Mutating a nanobody against a DUF3247 domain-containing protein

The target was a DUF3247 domain-containing protein from Rhodanobacteraceae.

Target sequence: MSKQAPRICTTDADVGRLETLISQLPAHGRVVLSLRNGTTYTGVVKVRASTQVFRDPQGEEGINAVITLESPAAPHGAWNLWLDQVEHVEHLDSGLGGEN

Starting nanobody, numbered sequentially along the chain: QVQLVESGGGSVQAGGSLRLSCAASGSTSSIKAMGWFRQAPGKEREGVAALYIKYGIEYYADSVKGRFTVSLDNAKNTVYLQMNSLKPEDTALYYCAAITSKLIRLGNPKYYDYWGQGTQVTVSA

Co-folded model of the target and the binder:
Amino acid sequence: MSKQAPRICTTDADVGRLETLISQLPAHGRVVLSLRNGTTYTGVVKVRASTQVFRDPQGEEGINAVITLESPAAPHGAWNLWLDQVEHVEHLDSGLGGEN
Amino acid sequence: QVQLVESGGGSVQAGGSLRLSCAASGSTSSIKAMGWFRQAPGKEREGVAALYIKYGIEYYADSVKGRFTVSLDNAKNTVYLQMNSLKPEDTALYYCAAITSKLIRLGNPKYYDYWGQGTQVTVSA
Repeated sequence: MSKQAPRICTTDADVGRLETLISQLPAHGRVVLSLRNGTTYTGVVKVRASTQVFRDPQGEEGINAVITLESPAAPHGAWNLWLDQVEHVEHLDSGLGGEN
Repeated sequence: QVQLVESGGGSVQAGGSLRLSCAASGSTSSIKAMGWFRQAPGKEREGVAALYIKYGIEYYADSVKGRFTVSLDNAKNTVYLQMNSLKPEDTALYYCAAITSKLIRLGNPKYYDYWGQGTQVTVSA
């Protein structure tokens, strides 16, 4: 059975943006993800995402990616977020080295 | 201004393997994706497998997943379709196609703007 997504990307620009976001989301990174609808999620990247082929609700095939973000708070849960909806990534660990 | 030439078709018994090749020439730097489609008599042309070249993203129809593999030899501008565990229902005319336009939908023939002449694959029981 084909994997399904609520939306798909079909242009170099949109797929390139997914790849850029994936590069900003290494496994175990602590991040704040800001979605296009204004919602934010703070957590730890569980695994590195990858782009894959999905079908949208109209049966059309395209490209998207899912990121799994683990909640730091109890009860510890996880969010599965579609990267096409992520507008901005903020890294919470970028200052931990203290050398910038 | 892209030319596509398929080869490697033929007849095999069920369970056999074939490898198709598609050599691209002309303005090959404009190619964003290459794919394989097939059409059996009385059926619509359907997507089989495709490759989004820049990002290495692969598409496979559900009916061929695990049996067929698409790959690219970038130096030769040649895409391959390795077909294993062939079944009679895989019998069809197989076409190579390329996307050079802005919209990339790997499994949809509507979005492919260059096409080869086709190579026949026949799988007998």

All structures and outcomes here were predicted by computation, and none was measured in an assay.

With Y55H and I57W in CDR2, the binder was predicted to bind the target far less tightly. Its Tyr55 had rested on the target's helix at Val15, Gly16 and Glu19, and its Ile57 against target Thr51 and Ile63. The variant could not be placed reliably, and neither mutation could be blamed alone. The starting design remained the baseline.

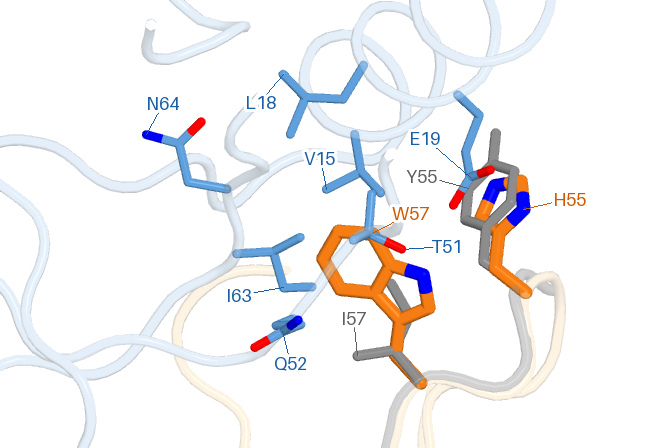
Y55H and I57W laid onto the earlier pose near target Val15, Glu19, Thr51 and Ile63, with old side chains gray, new ones orange and target residues blue. The close-ups each come from a single predicted structure, whose polar contacts are dashed; the text counts only contacts that most of the models share.

In the modelled complex, the Y59F and G107E variant bound about as favorably as the baseline. The binder's Phe59 kept the tyrosine's contact with target Val53 but lost Glu61. Its Glu107 retained a backbone hydrogen bond to target Glu61 and added a salt bridge to target Arg55, while bringing a like charge close to Glu61. Gains and costs may have cancelled, and neither mutation was kept.

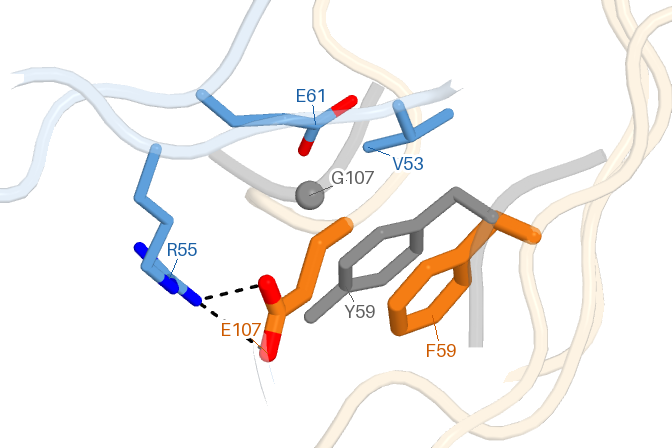
Y59F and G107E with target Val53, Arg55 and Glu61.

Owing to K102L in CDR3, the predicted complex weakened sharply. The binder's Lys102 had only grazed target Thr10, Thr11 and Asp12, and the leucine design had no dependable pose. Such light contacts did not explain the loss, though a positive charge near Asp12 may have mattered.

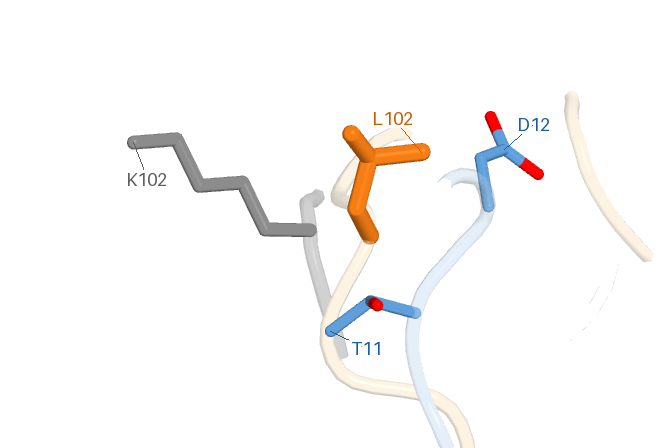
K102L laid onto the earlier pose beside target Thr11 and Asp12.

Y52S in CDR2 was a large loss for predicted binding. The binder's Tyr52 had hydrogen-bonded to target Asp12 and lain against Val15 and Ile63. Serine was probably too short to do either job, and the binding mode became uncertain.

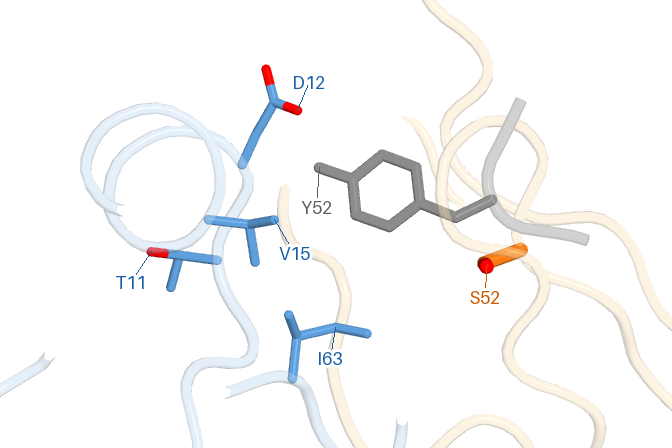
Y52S with target Thr11, Asp12, Val15 and Ile63.

With Y55D, the binder was expected to hold the target much less tightly. The ring that had covered target Val15, Gly16 and Glu19 was gone, and no convincing complex emerged. Aspartate likely gave up that packing while adding negative charge near the target's acidic Asp12 and Glu19.

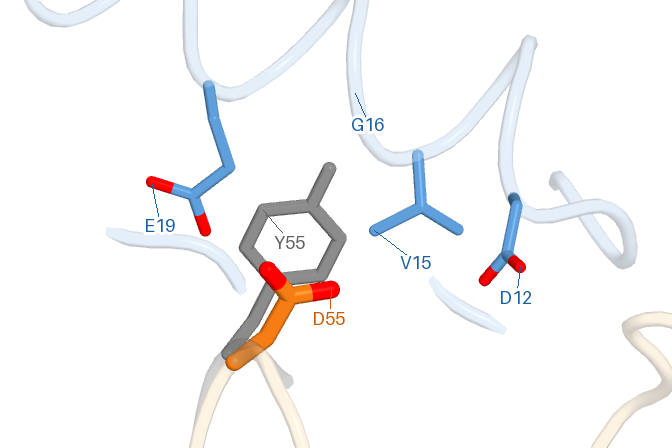
Y55D laid onto the earlier pose near target Asp12, Val15, Gly16 and Glu19.

The L103I variant was predicted to bind more favorably than the baseline. This CDR3 residue brushed target Thr10 and Thr11 both before and after, so the contacts left the gain unexplained. Isoleucine branches closer to the backbone and may have steadied the loop. L103I entered the baseline.

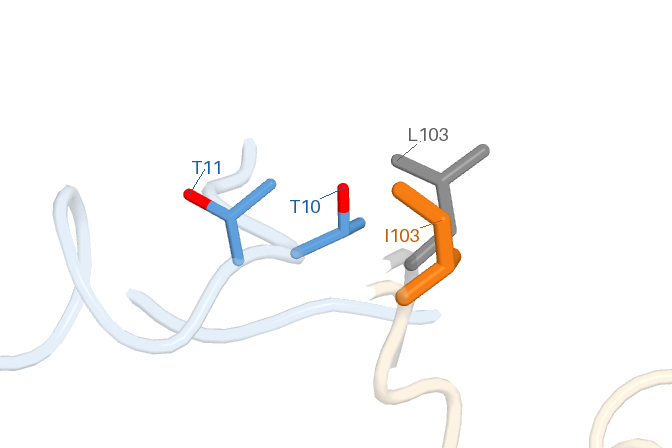
L103I beside target Thr10 and Thr11.

Owing to Y52W, the modelled complex strengthened. The binder's Trp52 preserved the hydrogen bond to target Asp12 and the packing against Val15 and Ile63, and also reached Thr10 and Thr11. Nearby, binder Tyr55 gained contact with target Asp12 and hydrogen bonds to the backbones of Asp12 and Gly16, while binder Ile104 lost a contact with Asp12. The larger ring seemed to fill the site better while still offering a hydrogen-bond donor. Y52W was carried forward.

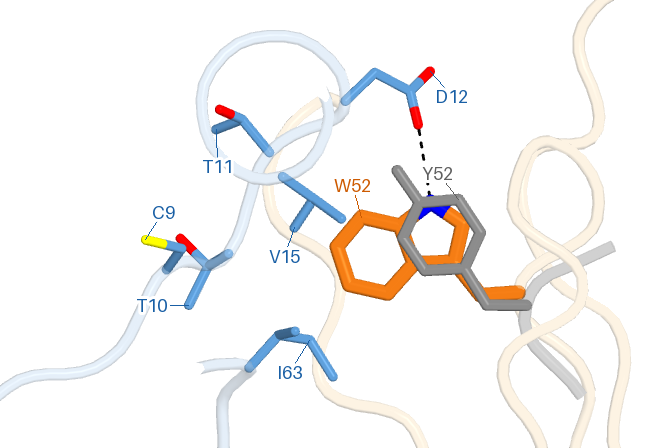
Y52W among target Thr10, Thr11, Asp12, Val15 and Ile63.

I104K in CDR3 was a heavy loss for computed binding. The binder's Ile104 had shared a main-chain hydrogen bond with target Thr10, whereas the lysine design found no reliable placement. That bond needs no particular side chain, so isoleucine may have served to hold the loop in position.

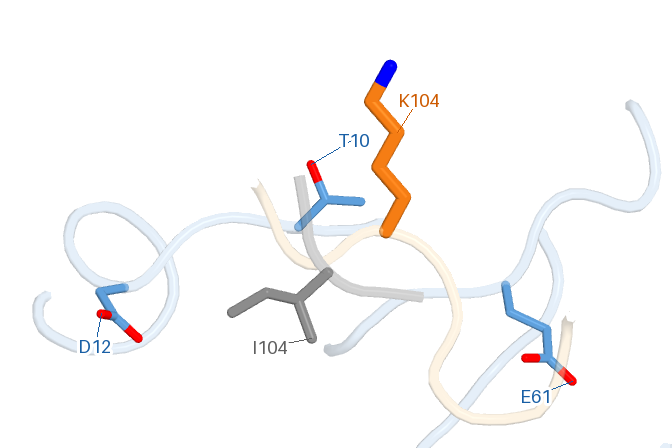
I104K laid onto the earlier pose near target Thr10, Asp12 and Glu61.

With I103P, the binder was predicted to bind far less tightly. Its Pro103 still skimmed target Thr10 but no longer Thr11, and its Arg105 lost a hydrogen bond to the backbone of target Glu61. Proline restricts the main chain and may have distorted CDR3 beyond its own position.

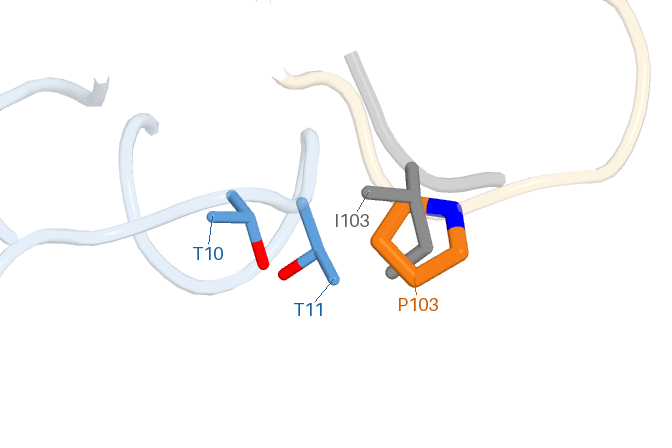
I103P beside target Thr10 and Thr11.

In the modelled complex, the L106R variant bound much less favorably than the baseline. The binder's Leu106, in CDR3, had made only faint contact with target Val53 and Glu61, and arginine left the pose unresolved. The contacts offered little explanation, but the loop may have needed a hydrophobic residue here despite the nearby acid.

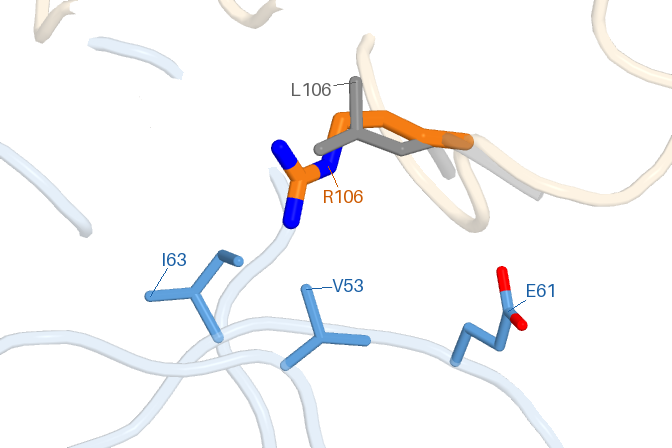
L106R laid onto the earlier pose near target Val53, Glu61 and Ile63.

After Y55F and I103T, the computed complex stayed about as strong as before. The binder's Phe55 lost the hydrogen bonds to the target's backbone but still covered Asp12, Val15, Gly16 and Glu19, suggesting that the ring mattered more than the hydroxyl. Its Thr103 lightly met target Thr10 and lost Thr11. Offsetting effects could not be excluded, and the pair was not kept.

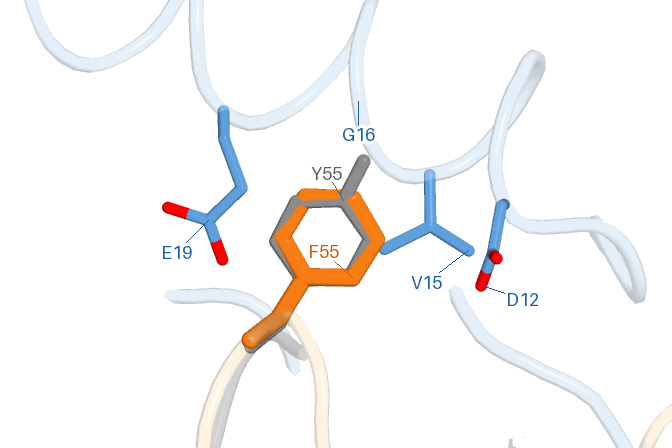
Y55F against target Asp12, Val15, Gly16 and Glu19.

G107S in CDR3 was roughly neutral for predicted binding. The binder's Ser107 kept the backbone hydrogen bond to target Glu61 and added side-chain bonds to Arg55 and Glu61. The backbone of binder Leu106 also bonded to Glu61. These new bonds may only have repaid the cost of displacing water, and the baseline kept glycine.

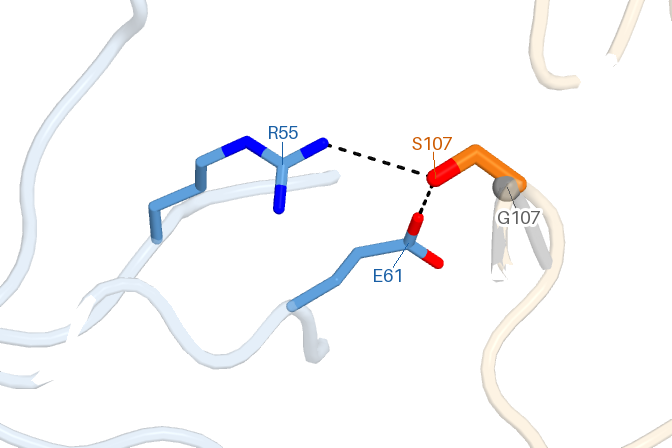
G107S with target Arg55 and Glu61.

With I104F, the modelled binder held the target far less tightly. Its main-chain hydrogen bond with target Thr10 survived, but its Trp52 lost contact with that threonine. The bulky ring may have disturbed the fit between the binder's loops.

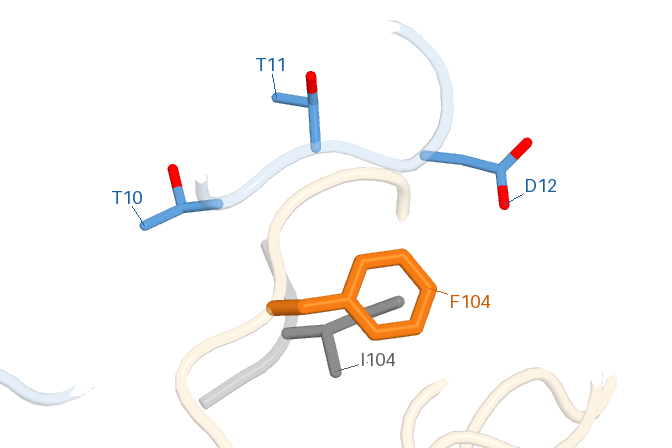
I104F beside target Thr10, Thr11 and Asp12.

The I104T variant was predicted to bind much less favorably than the baseline. No trustworthy pose showed whether the bond to target Thr10 remained. Threonine branches like isoleucine but is smaller and polar, so branching alone seemed insufficient.

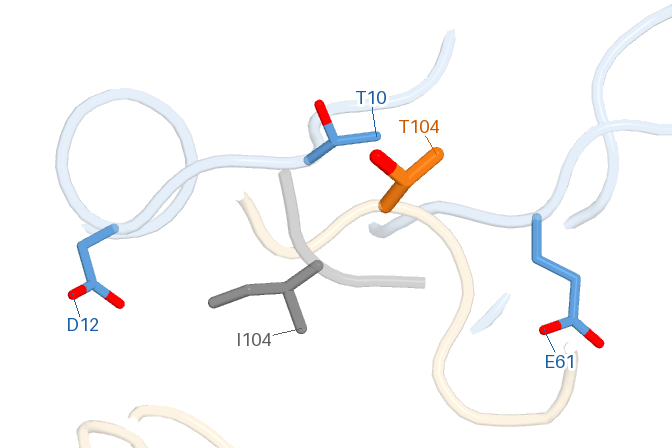
I104T laid onto the earlier pose near target Thr10, Asp12 and Glu61.

Owing to I104S, the predicted complex weakened greatly. The baseline's backbone pairing with target Thr10 gave way to an uncertain arrangement. Taken with the lysine, phenylalanine and threonine designs, this suggested that the position needed both the shape and the hydrophobicity of isoleucine.

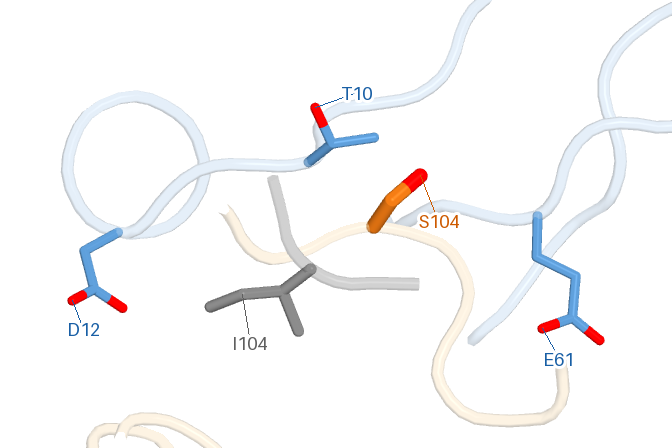
I104S laid onto the earlier pose near target Thr10, Asp12 and Glu61.

Y55F with R105Y was a gain for predicted binding. The binder's Phe55 again kept its helix packing without the hydrogen bonds. In CDR3, Tyr105 gave up arginine's salt bridge to target Glu60 and its bond to the Glu61 backbone, but stayed against Thr10 and Glu60 and reached Ile8. Binder Leu106 gained a main-chain bond with target Glu61 as Gly107 lost its bond to that residue. Binder Asn108 met target Glu60, and framework Asp62 gained a hydrogen bond to target Ser2. Broader aromatic packing may have outweighed the lost charge pair, but neither mutation was tested alone. Both joined the baseline.

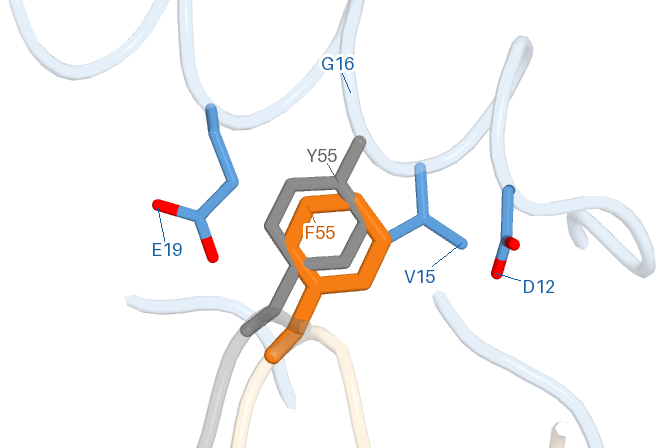
Y55F with target Asp12, Val15, Gly16 and Glu19.

With I57L, the binder was expected to bind far less tightly. Its Ile57 had sat against target Ile63, and the leucine design could not be positioned with confidence. Since the two side chains are the same size, the fit probably depended on where they branch. Isoleucine stayed.

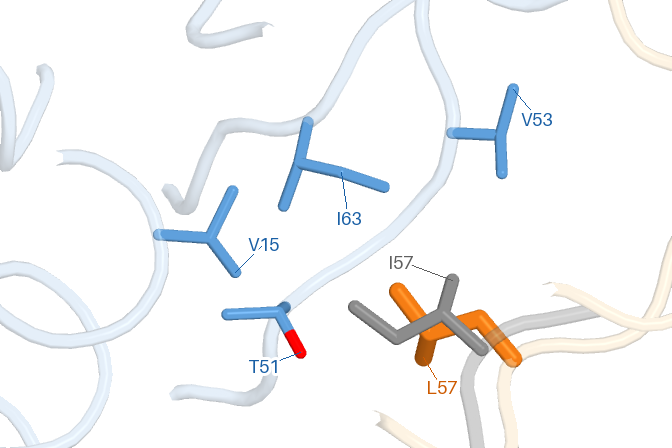
I57L laid onto the earlier pose near target Val15, Thr51, Val53 and Ile63.

The best design carried Y52W, Y55F, L103I and R105Y. It was predicted to bind far better than the starting nanobody, with a confidently modelled interface.

Final sequence: QVQLVESGGGSVQAGGSLRLSCAASGSTSSIKAMGWFRQAPGKEREGVAALWIKFGIEYYADSVKGRFTVSLDNAKNTVYLQMNSLKPEDTALYYCAAITSKIIYLGNPKYYDYWGQGTQVTVSA

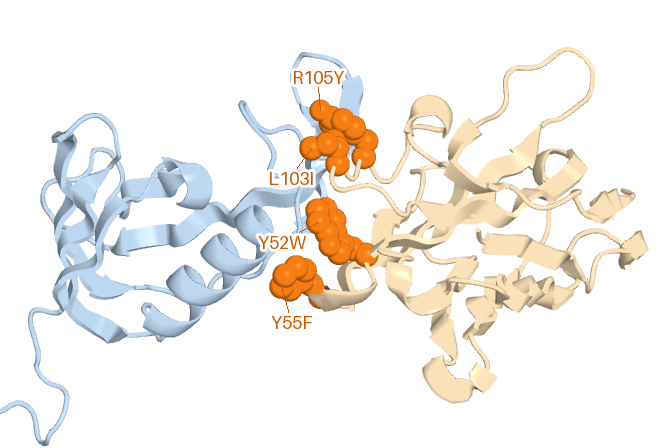
The whole final complex, with the target pale blue, the binder pale orange and the side chains changed from the start as orange spheres.

Against this target, the predictions favored aromatic and hydrophobic packing from CDR2. That meant tryptophan at binder position 52 to span target Thr10, Thr11, Val15 and Ile63 and bond to Asp12, phenylalanine or tyrosine at 55 over the helix, and isoleucine at 57 against target Ile63. In CDR3 they favored Lys102, Ile103, Ile104 and Leu106, in a loop whose backbone bonded to target Thr10 and Glu61, along with Tyr105 against target Ile8 when paired with Phe55. Binder Lys32 formed a salt bridge with target Asp12 and binder Asp62 held the target's N-terminus, though neither was varied.

The predictions disfavored serine at binder position 52, aspartate at 55, leucine at 57 or 102, proline at 103, arginine at 106 and every replacement tried at 104. Designs with extra polar contacts at 107 brought no clear benefit, while several CDR3 side chains that hardly met the target still mattered greatly to predicted binding.